# Shaping a minibinder against a bacterial 7-cyano-7-deazaguanine reductase

The surface this binder covers is a patch of strands and loops with a short stretch of helix at one side, mixing hydrophobic side chains with charged ones. It belongs to a bacterial NADPH-dependent 7-cyano-7-deazaguanine reductase. The binder, 69 residues long, meets it with two helices and a strand.

Target sequence: MSDTASFRDTLEVFENPAPTRNFTIEHHCPEFTSVCPKTGQPDYGTIVFTYVPDRVCVELKSLKMYLQKFRNEGIFYEQVTNRILDDFVAVVQPRKVTVESKWTPRGGLNSNIIVTYPDEA

Starting binder: GEDEDEEFERLLDRFVDQFLENRDNTYIYFDDPNNPPPGNHDEDGTYRLDLEDMSREEIRRYLRRLLRA

Structure prediction before any mutation:
Amino acid sequence: MSDTASFRDTLEVFENPAPTRNFTIEHHCPEFTSVCPKTGQPDYGTIVFTYVPDRVCVELKSLKMYLQKFRNEGIFYEQVTNRILDDFVAVVQPRKVTVESKWTPRGGLNSNIIVTYPDEA
Amino acid sequence: GEDEDEEFERLLDRFVDQFLENRDNTYIYFDDPNNPPPGNHDEDGTYRLDLEDMSREEIRRYLRRLLRA
């Protein structure tokens, strides 16, 4: 029984010291892993968060712990990237955020998935 | 007022401490040309604060200057 919907409860936030300014924070999280649903093999990648905080900023230890919860999840690249975006938006409520997942090549293919909130089109 | 300044300083310390723990993988960008941060500029005029090799006091001083309204 999966309760992956509760993964977002791991995310913590702290008050933005300058909520009247627009500034962009970029976090690179290079040790991401999940499981390929088709092969059962681990997938490795980097998750990059680029966001403009509103009232709060994400707490980084909690973000690292949140990402680690996916290490045994059978989930496709596109699914996990969108899930991470949705969870981040729900908890952090940024003015905008882009989540990019960059995956270690397999068979000569590179996969980069980019999802953005709010949607541009 | 002074109470708002004290709250800002406390929040700033929390903010700085977080980025110290991840300085190799965290970047902060500003697009205010009237208050540019130190460091190199991107081609589109965006200012990037690179936290690598900065002391805590240097980071705090620059972030205080940049984040203050």

Each round makes one change to the running best, beginning with the starting binder. All structures and outcomes here come from computer prediction, and none is measured in the lab.

## Round 1: Methionine in place of Gln18

Does methionine in place of Gln18, in the binder's first helix, improve predicted affinity over the starting binder?

Result: No, predicted affinity is about equal, and glutamine stays.

Glutamine touches the target's Phe14, Glu59 and Leu60 and hydrogen-bonds to the backbone of Val58 and Leu60. Methionine gives up those bonds and rests against Phe14, His27 and Leu60, while binder Glu21 ends up near the similarly charged Glu59. Hydrophobic contact may offset the polar losses.

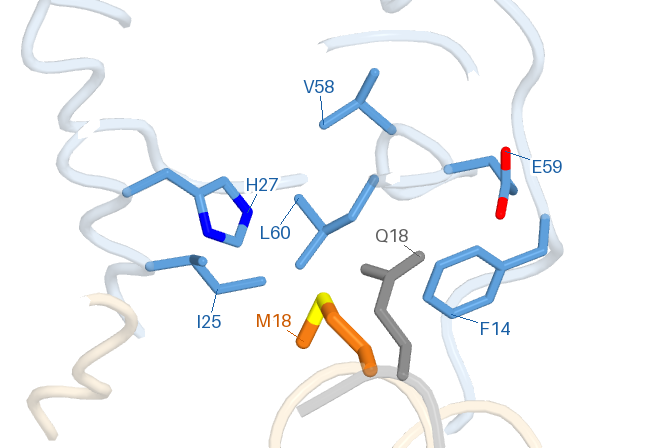
Methionine (orange) in place of Gln18 (gray), with target residues including Phe14, His27, Glu59 and Leu60 in blue. Only one of the repeated predictions is pictured each time, with dashes for its possible hydrogen bonds; some don't hold up in repeat predictions, and the text doesn't count them.

## Round 2: Methionine in place of Phe15

Consider methionine in place of Phe15, in the first helix. Does it raise, lower or preserve predicted binding?

Result: It raises predicted binding and joins the running best.

Phenylalanine lies against the target's Phe14, Pro17, Phe23, Ile25 and Cys57. Methionine keeps only Phe14, Pro17 and Phe23. Binder Gln18 trades its bond to Val58 for one to Glu59, and both it and binder Asn22 stop packing against Leu60. Shedding contacts does not explain a gain, though a flexible chain may fit this hydrophobic patch more comfortably than a rigid ring.

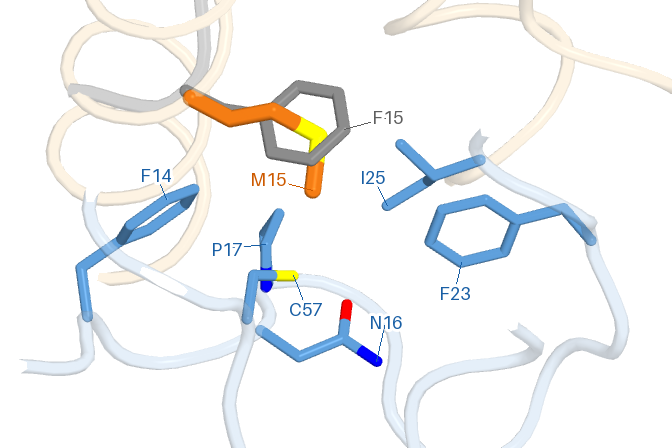
Methionine in place of Phe15, beside the target's Phe14, Pro17, Phe23, Ile25 and Cys57.

## Round 3: Isoleucine in place of Phe19

Can isoleucine in place of Phe19, in the first helix, be expected to benefit binding?

Result: No, it is predicted to be detrimental, so phenylalanine stays.

The ring sits against the target's Ile25 and His27, whereas isoleucine finds no lasting contact. Binder Gln18 swings back from Glu59 to Val58 and, along with binder Asn22, regains Leu60. Isoleucine is hydrophobic too, but apparently too short to reach the target's strand.

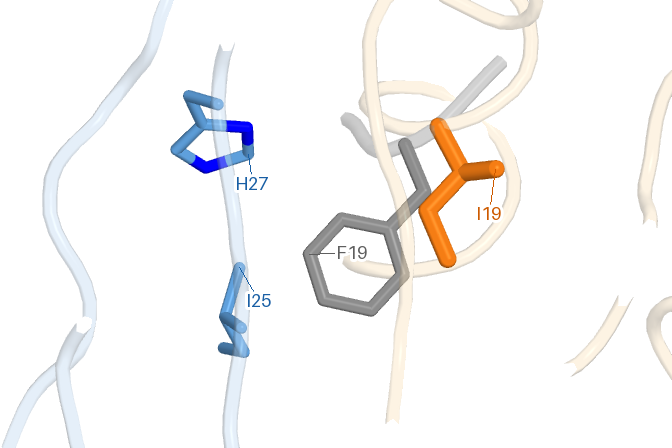
Isoleucine in place of Phe19, with the target's Ile25 and His27.

## Round 4: Arginine in place of Leu11

Does arginine in place of Leu11, in the first helix, give better predicted affinity than the running best has?

Result: Yes, predicted affinity is better, and arginine is carried forward.

Leucine leans on the target's Glu15 and Pro17. Arginine keeps both contacts and adds a salt bridge to Glu15. Its long stem can do leucine's job, and the gain plausibly comes from placing a positive charge beside an acidic residue.

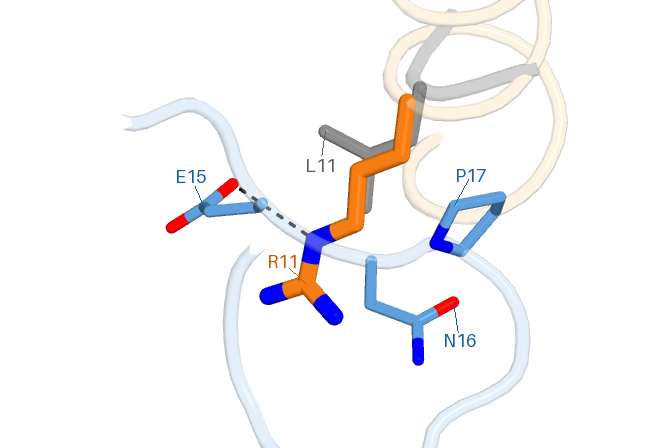
Arginine in place of Leu11, with the target's Glu15, Asn16 and Pro17.

## Round 5: Isoleucine in place of Leu67

Consider isoleucine in place of Leu67, in the second helix. Is it predicted to raise, lower or preserve binding?

Result: It lowers predicted binding, and leucine is retained.

Leucine touches the target's Ala18 and Phe23, while isoleucine shifts to Pro17 and Ala18. The residues are isomers, so shape is the likely issue. Isoleucine branches right beside the backbone, which can be awkward in a helix.

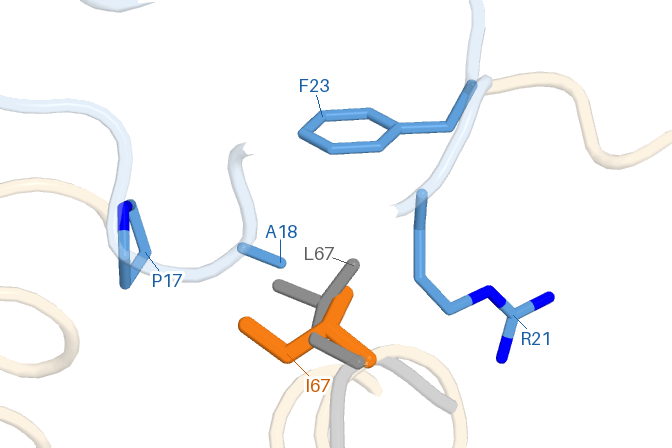
Isoleucine in place of Leu67, near the target's Pro17, Ala18, Arg21 and Phe23.

## Round 6: Valine in place of Tyr29

Can valine in place of Tyr29, on the binder's strand, be regarded as beneficial in the model?

Result: No, it is detrimental to predicted binding, and tyrosine stays.

Both residues touch the target's Thr24 and pair with its backbone. Only tyrosine also reaches Glu26, lying against it and making a hydrogen bond. With valine, binder Arg48 forms a salt bridge to Glu26, which seems insufficient to replace the ring and its hydroxyl.

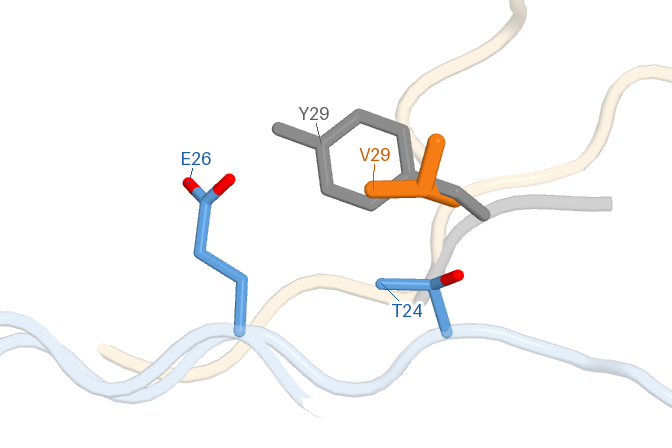
Valine in place of Tyr29, opposite the target's Thr24 and Glu26.

## Round 7: Aspartate in place of Ala69

Does aspartate in place of Ala69, the binder's last residue, improve predicted affinity?

Result: No, predicted affinity is about the same, so alanine remains.

Alanine rests against the target's Arg21, and aspartate only grazes it. Opposite charges might be expected to pair, but no salt bridge forms, perhaps because the chain end is too mobile.

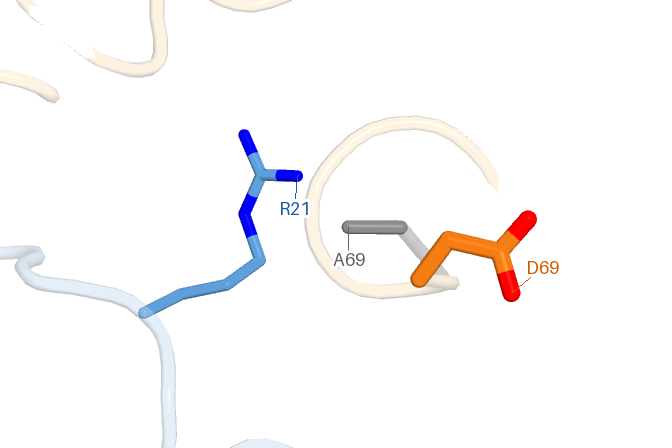
Aspartate in place of Ala69, with the target's Arg21.

## Round 8: Lysine in place of Arg11

Consider lysine in place of Arg11, in the first helix. Does predicted binding rise, fall or hold?

Result: Predicted binding holds, and the running best keeps arginine.

Lysine still lies against the target's Glu15 and Pro17, but lacks the salt bridge. That suggests arginine's advantage over leucine comes from having a long, positive side chain near Glu15, with the exact pairing less important.

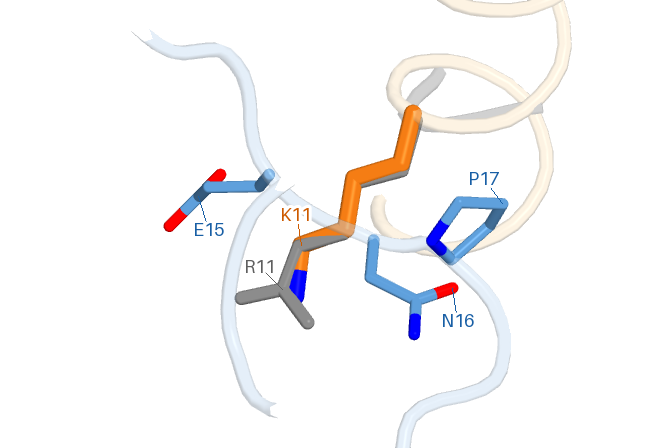
Lysine in place of Arg11, beside the target's Glu15, Asn16 and Pro17.

## Round 9: Lysine in place of Leu67

Can lysine in place of Leu67, in the second helix, be expected to help the binder engage its target?

Result: No, it is predicted to be inconsequential, and leucine stays.

Lysine leaves the target's Ala18 and Phe23 and just brushes Arg21. Binder Leu66 moves onto Phe23 as binder Phe30 leaves it, binder Ile28 meets Ile25, and the backbone of binder Arg65 bonds to Arg21. These adjustments may compensate. Since lysine also loses Phe23, that loss alone cannot explain isoleucine's setback in round 5.

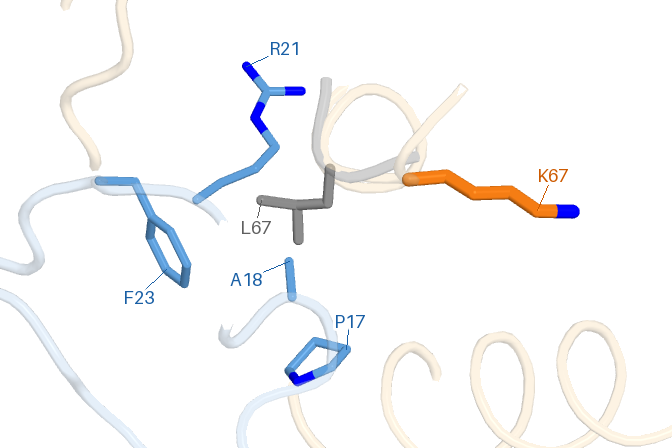
Lysine in place of Leu67, with the target's Pro17, Ala18, Arg21 and Phe23.

## Round 10: Aspartate in place of Glu7

Does aspartate in place of Glu7, early in the first helix, give better predicted affinity?

Result: No, the two are predicted to be about equal, so glutamate remains.

Glutamate puts a negative charge near the target's Glu15. The shorter aspartate has no persistent contact with the target. Withdrawing the charge brings no clear benefit, so the repulsion is probably mild.

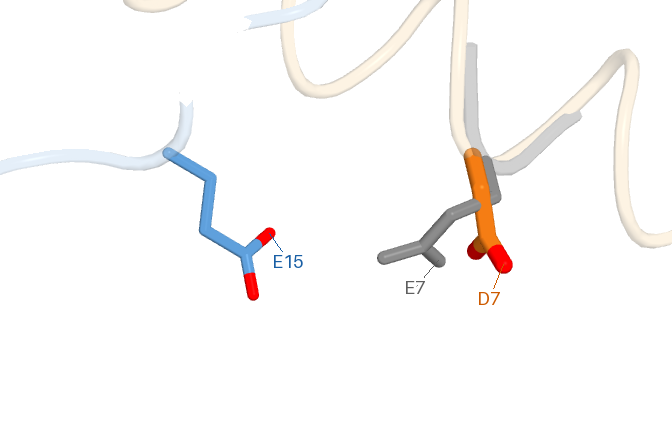
Aspartate in place of Glu7, with the target's Glu15.

## Round 11: Isoleucine in place of Met15

Consider isoleucine in place of Met15, in the first helix. Does it raise, lower or preserve predicted binding?

Result: It lowers predicted binding sharply, and methionine stays.

Isoleucine keeps the target's Phe14 and Pro17 but misses Phe23, which both methionine and the original phenylalanine reach. Binder Ile28 picks up Phe23, and binder Gln18 turns from Glu59 to Val58 and Leu60. The position appears to need length, and branching beside the helix backbone may add to the cost.

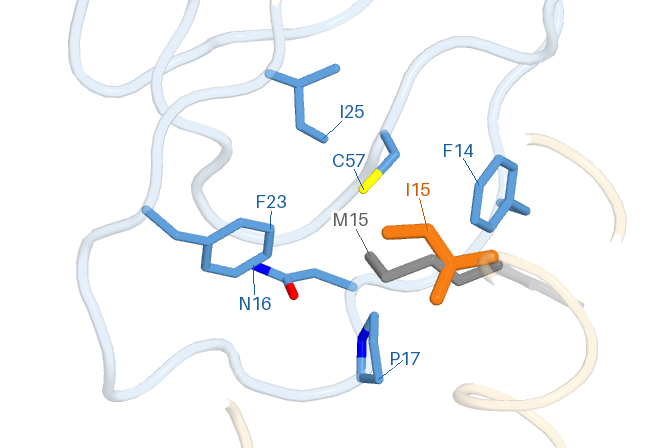
Isoleucine in place of Met15, among target residues including Phe14, Pro17 and Phe23.

## Round 12: Glutamine in place of Leu12

Can glutamine in place of Leu12, in the first helix, be regarded as beneficial for predicted binding?

Result: No, it is predicted to be strongly detrimental, so leucine is kept.

Either residue only skims the target's Pro17, so direct contacts do not explain the drop. Elsewhere, binder Gln18 again leaves Glu59 for Val58 and Leu60, and binder Asn22 bonds to Lys64. Leucine may support the binder's own hydrophobic core, a job for which polar glutamine is poorly suited.

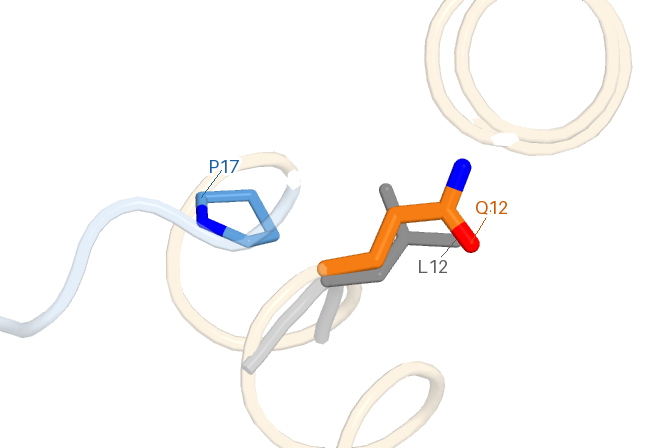
Glutamine in place of Leu12, near the target's Pro17.

## Round 13: Tryptophan in place of Phe30

Does tryptophan in place of Phe30, on the binder's strand, improve predicted affinity over the running best?

Result: No, predicted affinity is about level, and phenylalanine remains.

Phenylalanine sits against the target's Phe23. The larger tryptophan loses that contact and makes only a glancing one with the target's Asn22. This aromatic pairing seems dispensable, as round 9 also suggests.

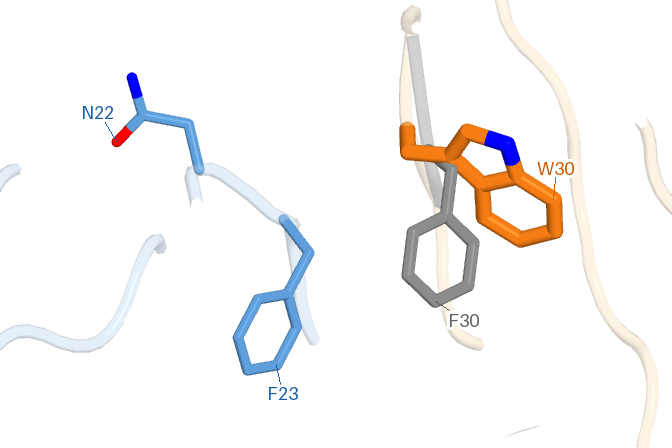
Tryptophan in place of Phe30, with the target's Asn22 and Phe23.

## Round 14: Threonine in place of Tyr27

Consider threonine in place of Tyr27, on the binder's strand. Is it predicted to raise, lower or preserve binding?

Result: It raises predicted binding and becomes part of the running best.

Tyrosine pairs with the backbone of the target's Glu26 and lies across Glu26 and His28. Threonine keeps only the backbone bond, while neighbouring binder Ile28 gains contact with the target's Ile25. Threonine's branched shape favors strands, and its smaller bulk may let the paired strands settle together.

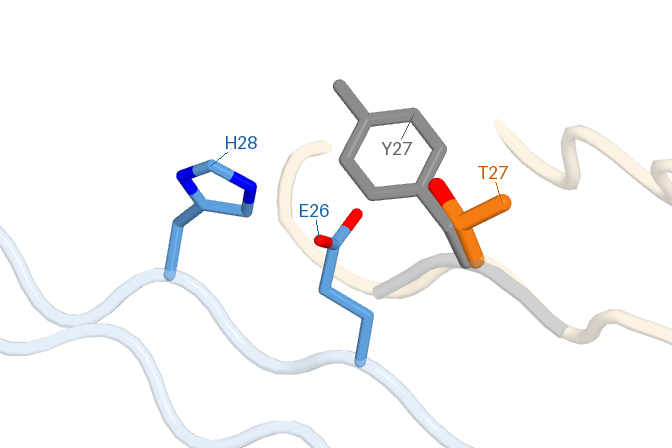
Threonine in place of Tyr27, opposite the target's Glu26 and His28.

## Round 15: Threonine in place of Phe19

Can threonine in place of Phe19, in the first helix, be expected to benefit binding?

Result: No, it is highly detrimental in the prediction, and phenylalanine stays.

Like isoleucine, threonine fails to hold the target's Ile25 and His27. Binder Tyr29 also loses its grip on Glu26, which pairs with binder Arg48 instead, and binder Gln18 shifts from Glu59 to Val58 and Leu60. A small polar residue probably leaves a gap that unsettles the surrounding interface.

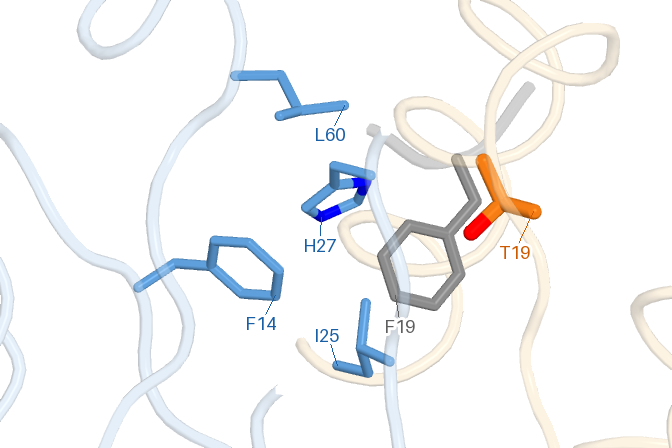
Threonine in place of Phe19, with the target's Phe14, Ile25, His27 and Leu60.

## Round 16: Phenylalanine in place of Asn22

Does phenylalanine in place of the binder's Asn22, late in the first helix, give better predicted affinity?

Result: No, predicted affinity is about equal, so asparagine stays.

Asparagine touches the target's Leu60. Phenylalanine keeps that contact and extends to Lys61, and binder Phe19 now reaches Leu60 as well. The added contact earns little, perhaps because it lies at the exposed rim.

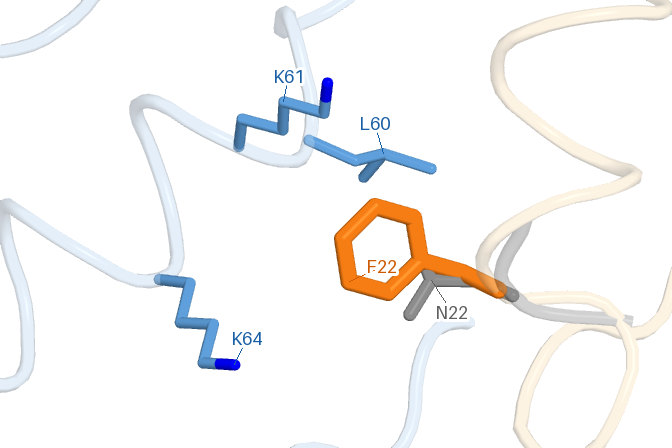
Phenylalanine in place of Asn22, near the target's Leu60, Lys61 and Lys64.

## The overall best design

The best design is the one from round 14, carrying Arg11, Met15 and Thr27. Its predicted binding is far better than the starting binder's, and its interface is modelled with confidence.

Final binder: GEDEDEEFERRLDRMVDQFLENRDNTTIYFDDPNNPPPGNHDEDGTYRLDLEDMSREEIRRYLRRLLRA

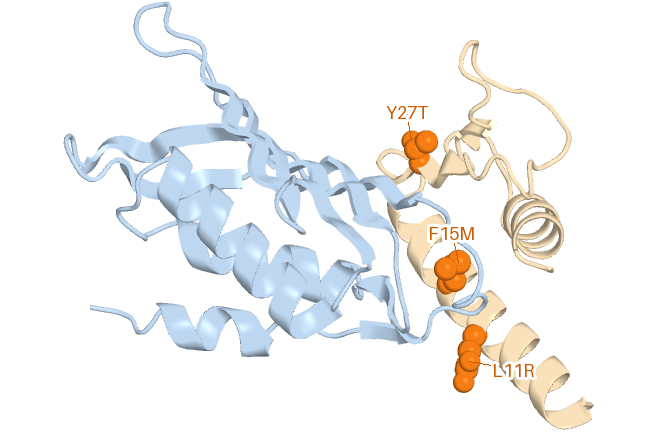
The whole final complex, with the target in pale blue, the binder in pale orange and the side chains that differ from the start as orange spheres.

## What this target wants

On the binder's first helix, the predictions favor a long, positive side chain at position 11 beside the target's Glu15, flexible methionine at 15 against Phe14, Pro17 and Phe23, and a large aromatic ring at 19 against Ile25 and His27. They also favor keeping leucine at 12, although it hardly meets the target.

On the binder's strand, they favor compact threonine at 27 and tyrosine at 29. Both pair with the target's backbone, and the tyrosine also holds the side chain of Glu26.

The modelled outcomes argue against short, branched residues at binder positions 15, 19 and 29, isoleucine at 67, and polar glutamine at 12. The changes tried at 7, 18, 22, 30 and 69 make little predicted difference. Overall, the predictions favor side chains of the right reach, shape and charge over simply touching more of the target.